# Side-chain replacements in a nanobody designed against a DUF4102 domain

The target is a DUF4102 domain-containing protein from Gammaproteobacteria.

Target sequence: MPLTDTAVRQAKPEDKGYSLSDSAGLSLFVATNGTKAWHFRFKWQEQQPRISLGIYPDISLKDARTRRNQARTITFPDASDPVAEQVQLWD

Starting nanobody (VHH), numbered sequentially along the chain: QVQLQESGGGLVQAGGSLRLSCAASGTSVIINGDGWYRQAPGKERELVASIDSDGGTNYADSVKGRFTISRDNAKNTVYLQMNSLKPEDTAVYYCAVWATGPGPSSPLRLYWGQGTQVTVSS

Structure prediction before any mutation:
């Protein structure tokens, strides 16, 4: 069940940290102090490592989805022989 | 904009220890996660350990209890402490770093090191 901007904005901290799932490995973690962090989980063989994509609201739902899509392009070709070439530098 | 320098590999006897380092250089980058991968000849590259920017860690079952990933944010360096090494740990170890630039529209990139050889003799 994908997130909406309203759901992200209105998510409230609770007694314990919790996550709200978007889709395709993206989720929003709501910490007890109110911090909202974007997480992306991906599969590598039988593992599910996680990276952070930034903090809401500086990183919007749209921005997080863009970063999720970029990460998915990298992580889902062939996990047995991931691309060994250097990633192009931005400039 | 991210350059990775791996170090700490080498030849070690079984039961020994090595500490791998991966220093990330590049100003104005935000590290989104780090990982150590390894590949032995004729085998798939496997994820050994990862650490995200929040400190969450993940380990392959084959290394749990023996390897520890850690990060020094001040030096932008990720470490892999490898204890109780076994001949099956022999592989080229690669550092991988997820990073963005400082702005919200900056794209996410995955950077790979050149690899460092770890050889564990029996």
């Amino acid at each position: 069940m994908p997130l909406t901007d309203t759901a992200v904005r209105q998510a409230k901290p609770e007694d314990k940290g919790y996550s709200l799932s978007d889709s395709a490995g993206l989720s929003l973690f709501v910490a007890t102090n109110g911090t909202k962090a974007w997480h992306f989980r991906f599969k590598w063989q039988e593992q599910q490592p996680r990276i952070s994509l930034g903090i809401y609201p500086d990183i919007s739902l749209k921005d997080a989805r863009t970063r999720r899509n970029q990460a998915r392009t990298i992580t889902f070709p062939d996990a047995s022989d991931p691309v060994a070439e250097q990633v192009q530098l931005w400039d | 904009q991210v350059q990775l320098q791996e170090s700490g590999g080498g030849l070690v006897q079984a039961g020994g220890s090595l500490r791998l380092s991966c220093a990330a250089s590049g100003t104005s980058v935000i590290i989104n996660g780090d990982g150590w991968y390894r590949q032995a000849p004729g085998k798939e590259r496997e994820l050994v350990a990862s650490i995200d920017s929040d400190g969450g860690t993940n380990y392959a079952d084959s290394v749990k209890g023996r390897f520890t990933i850690s990060r020094d944010n001040a030096k932008n360096t990720v470490y892999l402490q490898m204890n109780s090494l076994k001949p099956e740990d022999t592989a080229v170890y690669y550092c991988a770093v997820w990073a963005t630039g400082p702005g919200p529209s900056s794209p996410l990139r995955l950077y790979w090191g050149q690899g460092t050889q770890v050889t564990v003799s029996s």

All structures and outcomes here are computed predictions that have not been tested experimentally.

## R109A

In the R109A mutant, the binder's predicted hold on the target is essentially unchanged. The CDR3 arginine lies against W90 in a target loop, whereas alanine only grazes target I74. The W90 contact therefore appears dispensable, and the starting design remains the running best.

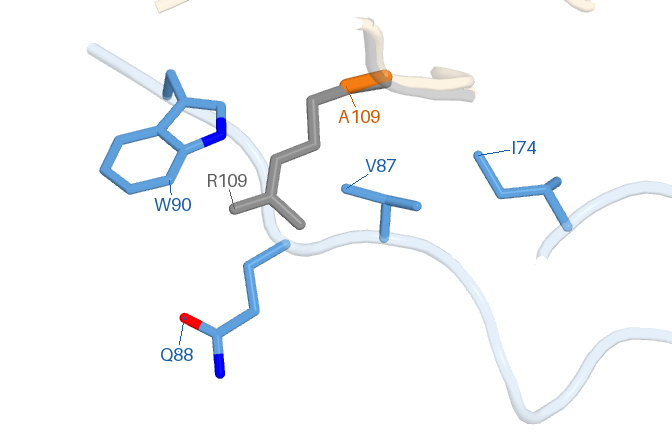
R109A, with the old side chain in gray, the new one in orange, and target I74, V87, Q88 and W90 in blue. Dashes in these pictures mark polar contacts in a single prediction; the discussion ignores those that don't recur across predictions.

## W98L

The computed consequence of W98L for complex formation is a loss. The CDR3 tryptophan spans a largely nonpolar patch of target F42, I51, A71, I74 and T75, of which leucine reaches only I51. The binder shifts and its framework contacts rearrange. Leucine is probably too small to bridge the target's strand and helix, and W98 stays.

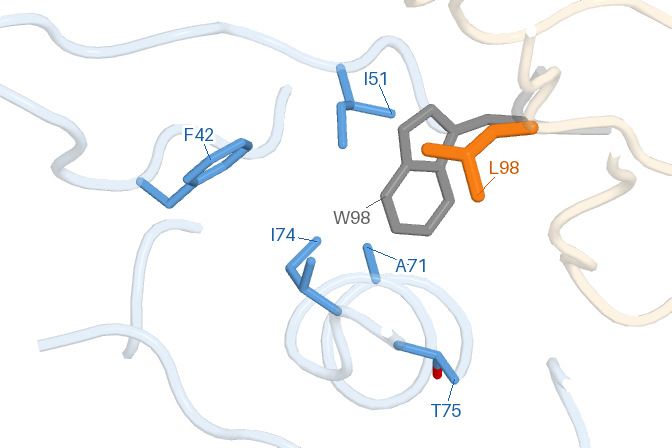
W98L beside target F42, I51, A71, I74 and T75.

## S50H

The binder bearing S50H is predicted to outperform the running best. Serine in CDR2 scarcely reaches target P49, but histidine rests against it and hydrogen-bonds to the backbone of target R50. A larger, polar ring plausibly suits both roles. Elsewhere, binder Y59 replaces L47 in a backbone hydrogen bond to target Q47, and binder S53 loses its bond to target S52. S50H is carried forward.

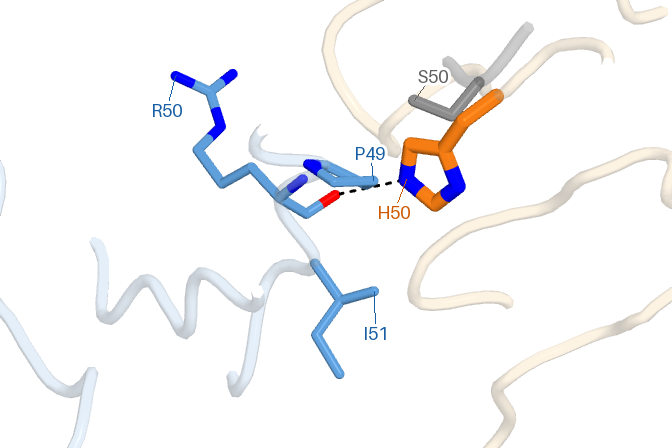
S50H beside target P49, R50 and I51.

## G33L

In the G33L mutant, the modelled association is weaker than in the running best. The CDR1 glycine brushes target I51, while leucine finds no lasting partner. The binder moves, breaking the main-chain pairing of its N32 with target S52 and the hydrogen bond from its H50 to target R50. There seems to be little room for bulk beside this strand, and G33 is retained.

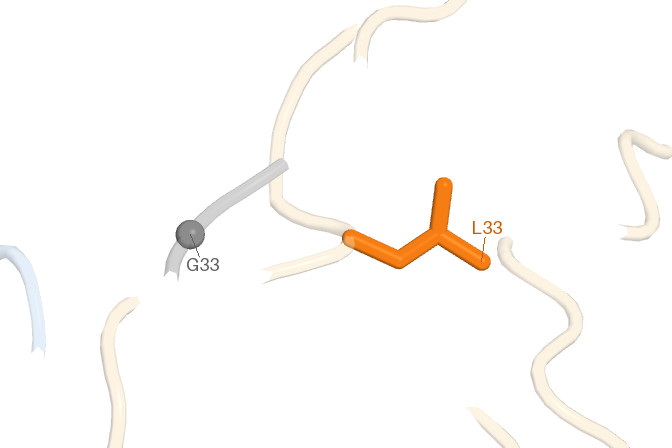
G33L, with the old binder laid onto the new pose and no target residue near enough to draw.

## L108A

With L108A, predicted affinity falls. Alanine preserves this CDR3 position's backbone hydrogen bond to target Q70 but gives up leucine's packing against target R67 and A71, and the binder repositions. The leucine side chain likely helps seat the loop on the target helix, and it is kept.

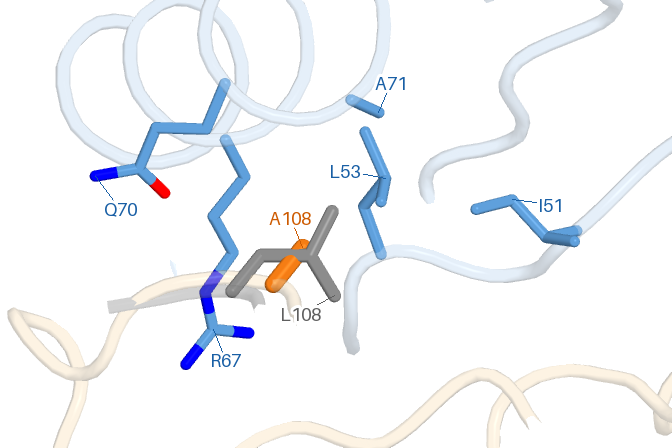
L108A with target I51, L53, R67, Q70 and A71.

## L108Y

In the L108Y mutant, the binder's predicted hold is much weaker. Tyrosine still meets target R67 but contacts I51 and L53 instead of A71, and the backbone hydrogen bond to target Q70 disappears. Binder G103 also loses its bond to target R67. The larger ring may fit only by displacing the loop, and L108 again stays.

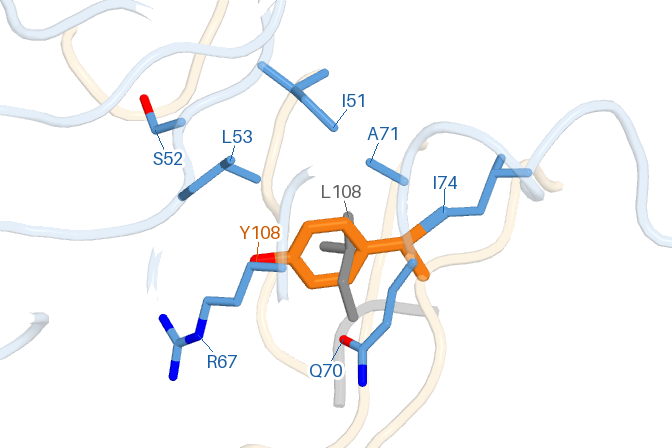
L108Y among target I51, L53, R67, Q70 and A71.

## T100H

For complex formation, T100H brings a predicted loss. Like threonine, histidine in CDR3 lies against target R67, and it adds a hydrogen bond to that residue. The backbone bond to target Q47 passes from binder Y59 back to L47. These contacts do not explain the decline, and the replacement is dropped.

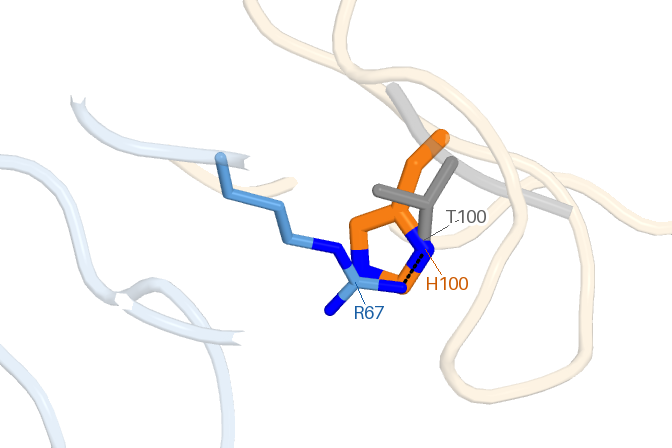
T100H beside target R67.

## S53D

The binder bearing S53D is predicted to outperform the running best by a wide margin. The CDR2 serine makes only glancing contact with target S52, whereas aspartate forms a salt bridge with target R50. Binder N32 also gains a hydrogen bond to target S52. Engaging the arginine, which is both positively charged and a good hydrogen-bond donor, probably underlies the gain. S53D joins S50H in the running best.

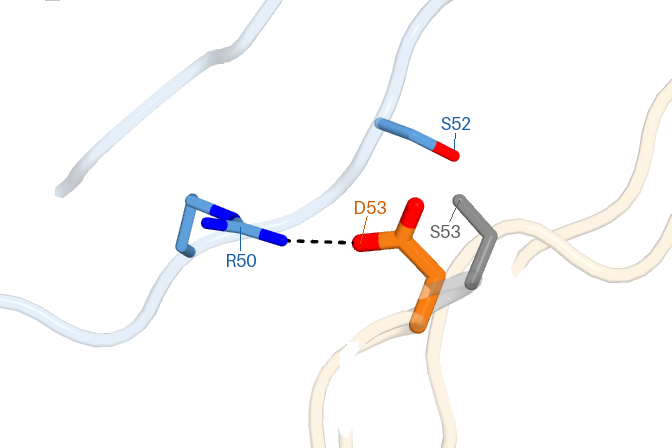
S53D with target R50 and S52.

## V29I+I30S

In the V29I+I30S mutant, modelled binding is stronger than in the running best. Neither CDR1 position touches the target consistently, before or after. Binder D61 comes to rest against target Q45, while binder N32 loses its packing and its recently gained hydrogen bond with target S52. The contacts offer no clear explanation, and neither replacement can be credited alone. Both are carried forward.

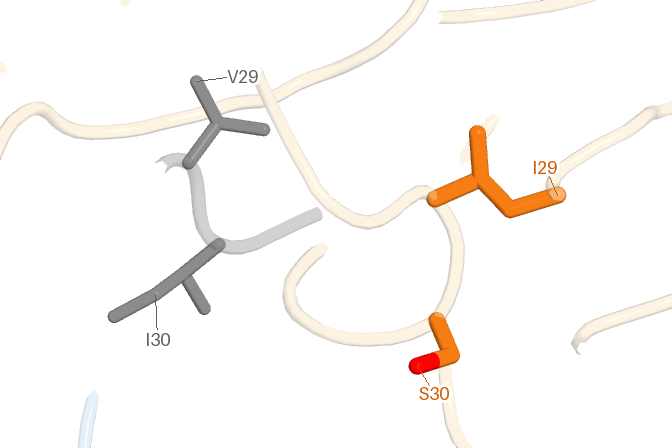
V29I+I30S, with the old binder superposed on the new pose and no target residue close enough to show.

## D52P

When D52P modifies the binder, its computed affinity falls. Proline in CDR2 stays in contact with target R50 but cannot form aspartate's salt bridge. Binder D53 gains a hydrogen bond to target S52, and binder D61 loses its packing against target Q45. Either the missing charge or proline's constrained backbone could be responsible. D52 is retained.

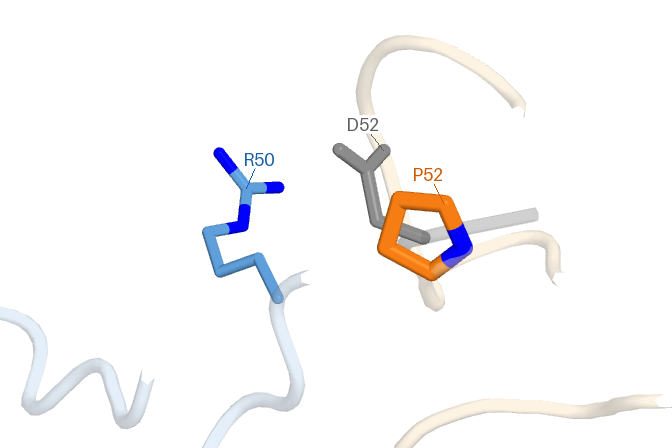
D52P beside target R50.

## D52A+D53E

In the D52A+D53E mutant, the predicted hold is about the same. Binder A52 touches target R50 without a salt bridge, while binder E53 maintains its own bridge to R50 and leans on target S52. The charge at position 52 thus seems dispensable, at least beside glutamate, which hints that proline's rigidity contributes to the D52P loss. The running best keeps both aspartates.

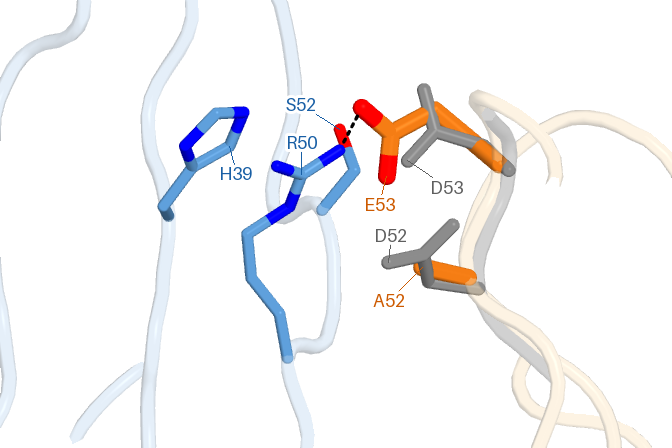
D52A+D53E with target H39, R50 and S52.

## N32I+H50S

The computed consequence of N32I+H50S is a large loss in complex formation. In the running best, binder N32 hydrogen-bonds to the backbone of target S52, and binder H50 engages target P49 and R50. The mutant cannot be placed reliably on the target, so its contacts are unknown. Removing polar anchors along the same strand may be the cause, although the shares of the replacements cannot be separated. Neither is adopted.

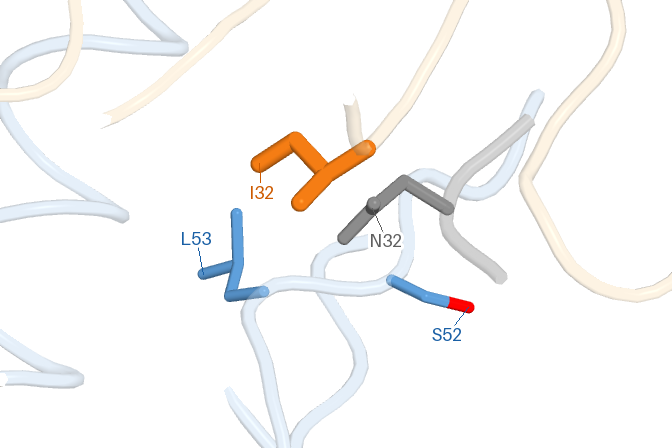
The N32I replacement of this mutant, with target S52 and L53.

## G103A

The binder bearing G103A is predicted to perform like the running best. Alanine preserves the CDR3 backbone hydrogen bond to target R67, and binder P104 gains a similar bond. A main-chain contact apparently tolerates the added methyl group. The running best is unchanged.

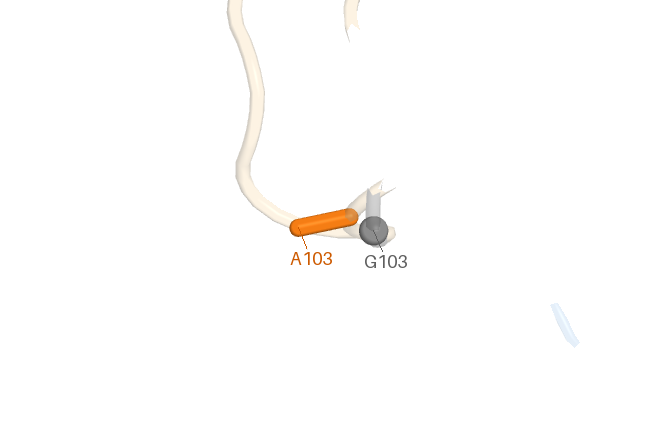
G103A, with no target residue near enough to draw.

## N58T+P107T

In the N58T+P107T mutant, modelled binding is weaker than in the running best. Binder N58 in CDR2 sits against target W44 and P49 and hydrogen-bonds to Q47; threonine touches Q47 and P49 but loses that bond and W44. In CDR3, T107 meets target Q70 more fully than proline does. Binder D53 gains packing with target S52, while binder D61 loses it with target Q45. The missing asparagine amide may matter, but no mutant isolates it. The pair is discarded.

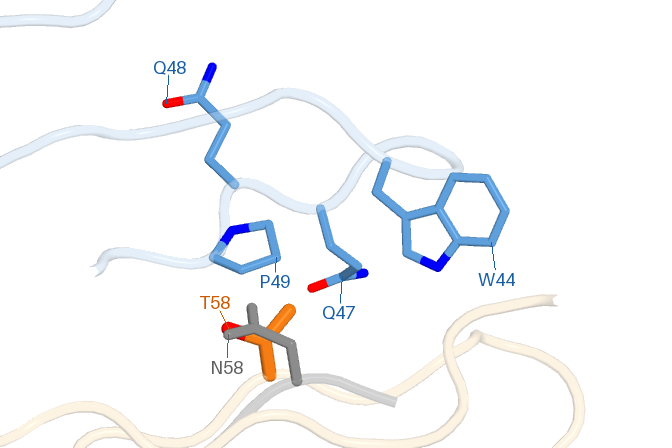
The N58T replacement of this mutant, with target W44, Q47, Q48 and P49.

## D53A+L108P

With D53A+L108P, predicted affinity falls sharply. Binder A53 has no salt bridge to target R50. Binder P108 lies against target R67, Q70 and A71 but loses the backbone hydrogen bond to Q70, perhaps because proline lacks an amide hydrogen. The binder shifts, gaining some contacts but losing the salt bridge from its D54 to target R50 and the hydrogen bond from its N58 to target Q47. Either replacement or both may be responsible, and neither is kept.

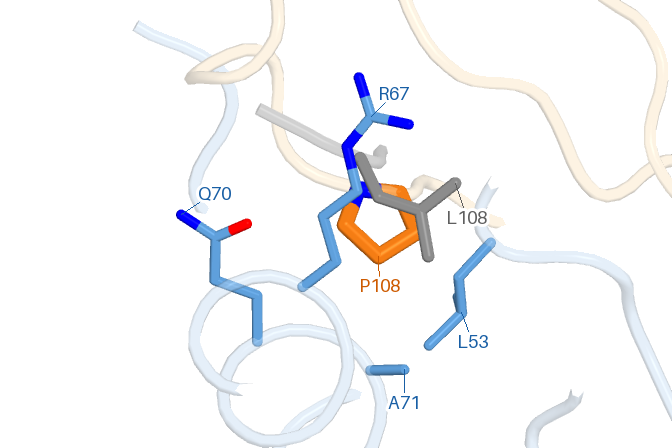
The L108P replacement of this mutant, with target L53, R67, Q70 and A71.

## D53N

In the D53N mutant, the binder's predicted hold is essentially unchanged. Asparagine exchanges the salt bridge for hydrogen bonds to target R50 and S52. This suggests that position 53 needs a polar group able to engage the arginine more than it needs a formal charge. D53 stays.

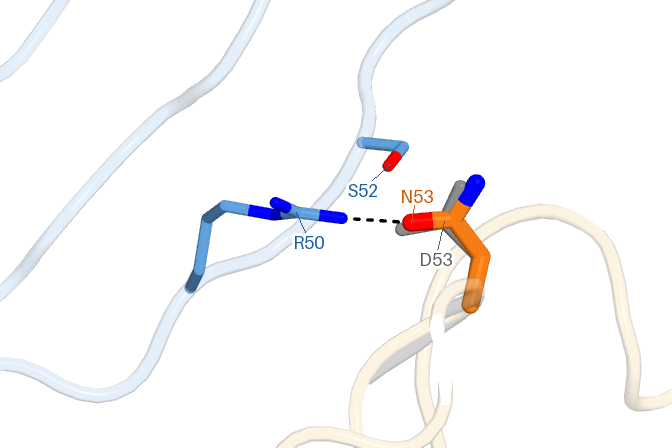
D53N with target R50 and S52.

## The overall best design

The best design carries V29I+I30S+S50H+S53D. It is predicted to bind far better than the starting nanobody, and its interface is modelled with confidence.

Final sequence: QVQLQESGGGLVQAGGSLRLSCAASGTSISINGDGWYRQAPGKERELVAHIDDDGGTNYADSVKGRFTISRDNAKNTVYLQMNSLKPEDTAVYYCAVWATGPGPSSPLRLYWGQGTQVTVSS

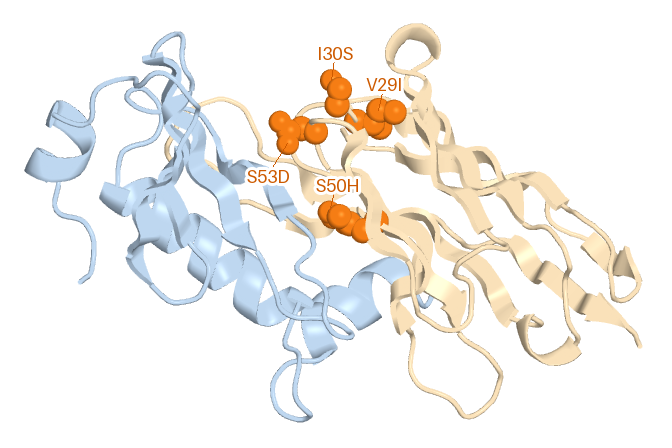
The whole final complex, with the target in pale blue, the binder in pale orange and the side chains of V29I+I30S+S50H+S53D as orange spheres.

## What the target wants from a binder

Along the target strand from R50 to L53, the predictions favor polar partners. Histidine at binder position 50 covers target P49 and bonds to the adjacent backbone. At position 53 they favor a side chain that engages target R50: aspartate, asparagine or, alongside A52, glutamate. Binder N32 at this strand and N58 at the neighboring target loop also appear worth keeping, although each is tested only in a pair. Binder I29 and S30 are favored together, without direct contact.

At the target helix bearing R67, Q70, A71 and I74, the predictions favor nonpolar side chains of matched size: a broad tryptophan at binder position 98, and leucine rather than alanine or tyrosine at 108. Threonine is preferred to histidine at 100, while positions 103 and 109 tolerate alanine.

The predictions disfavor leucine's bulk at binder position 33, proline at 52, shrinking W98 to leucine, and the paired replacements that strip polar anchors from the target's strand and loop.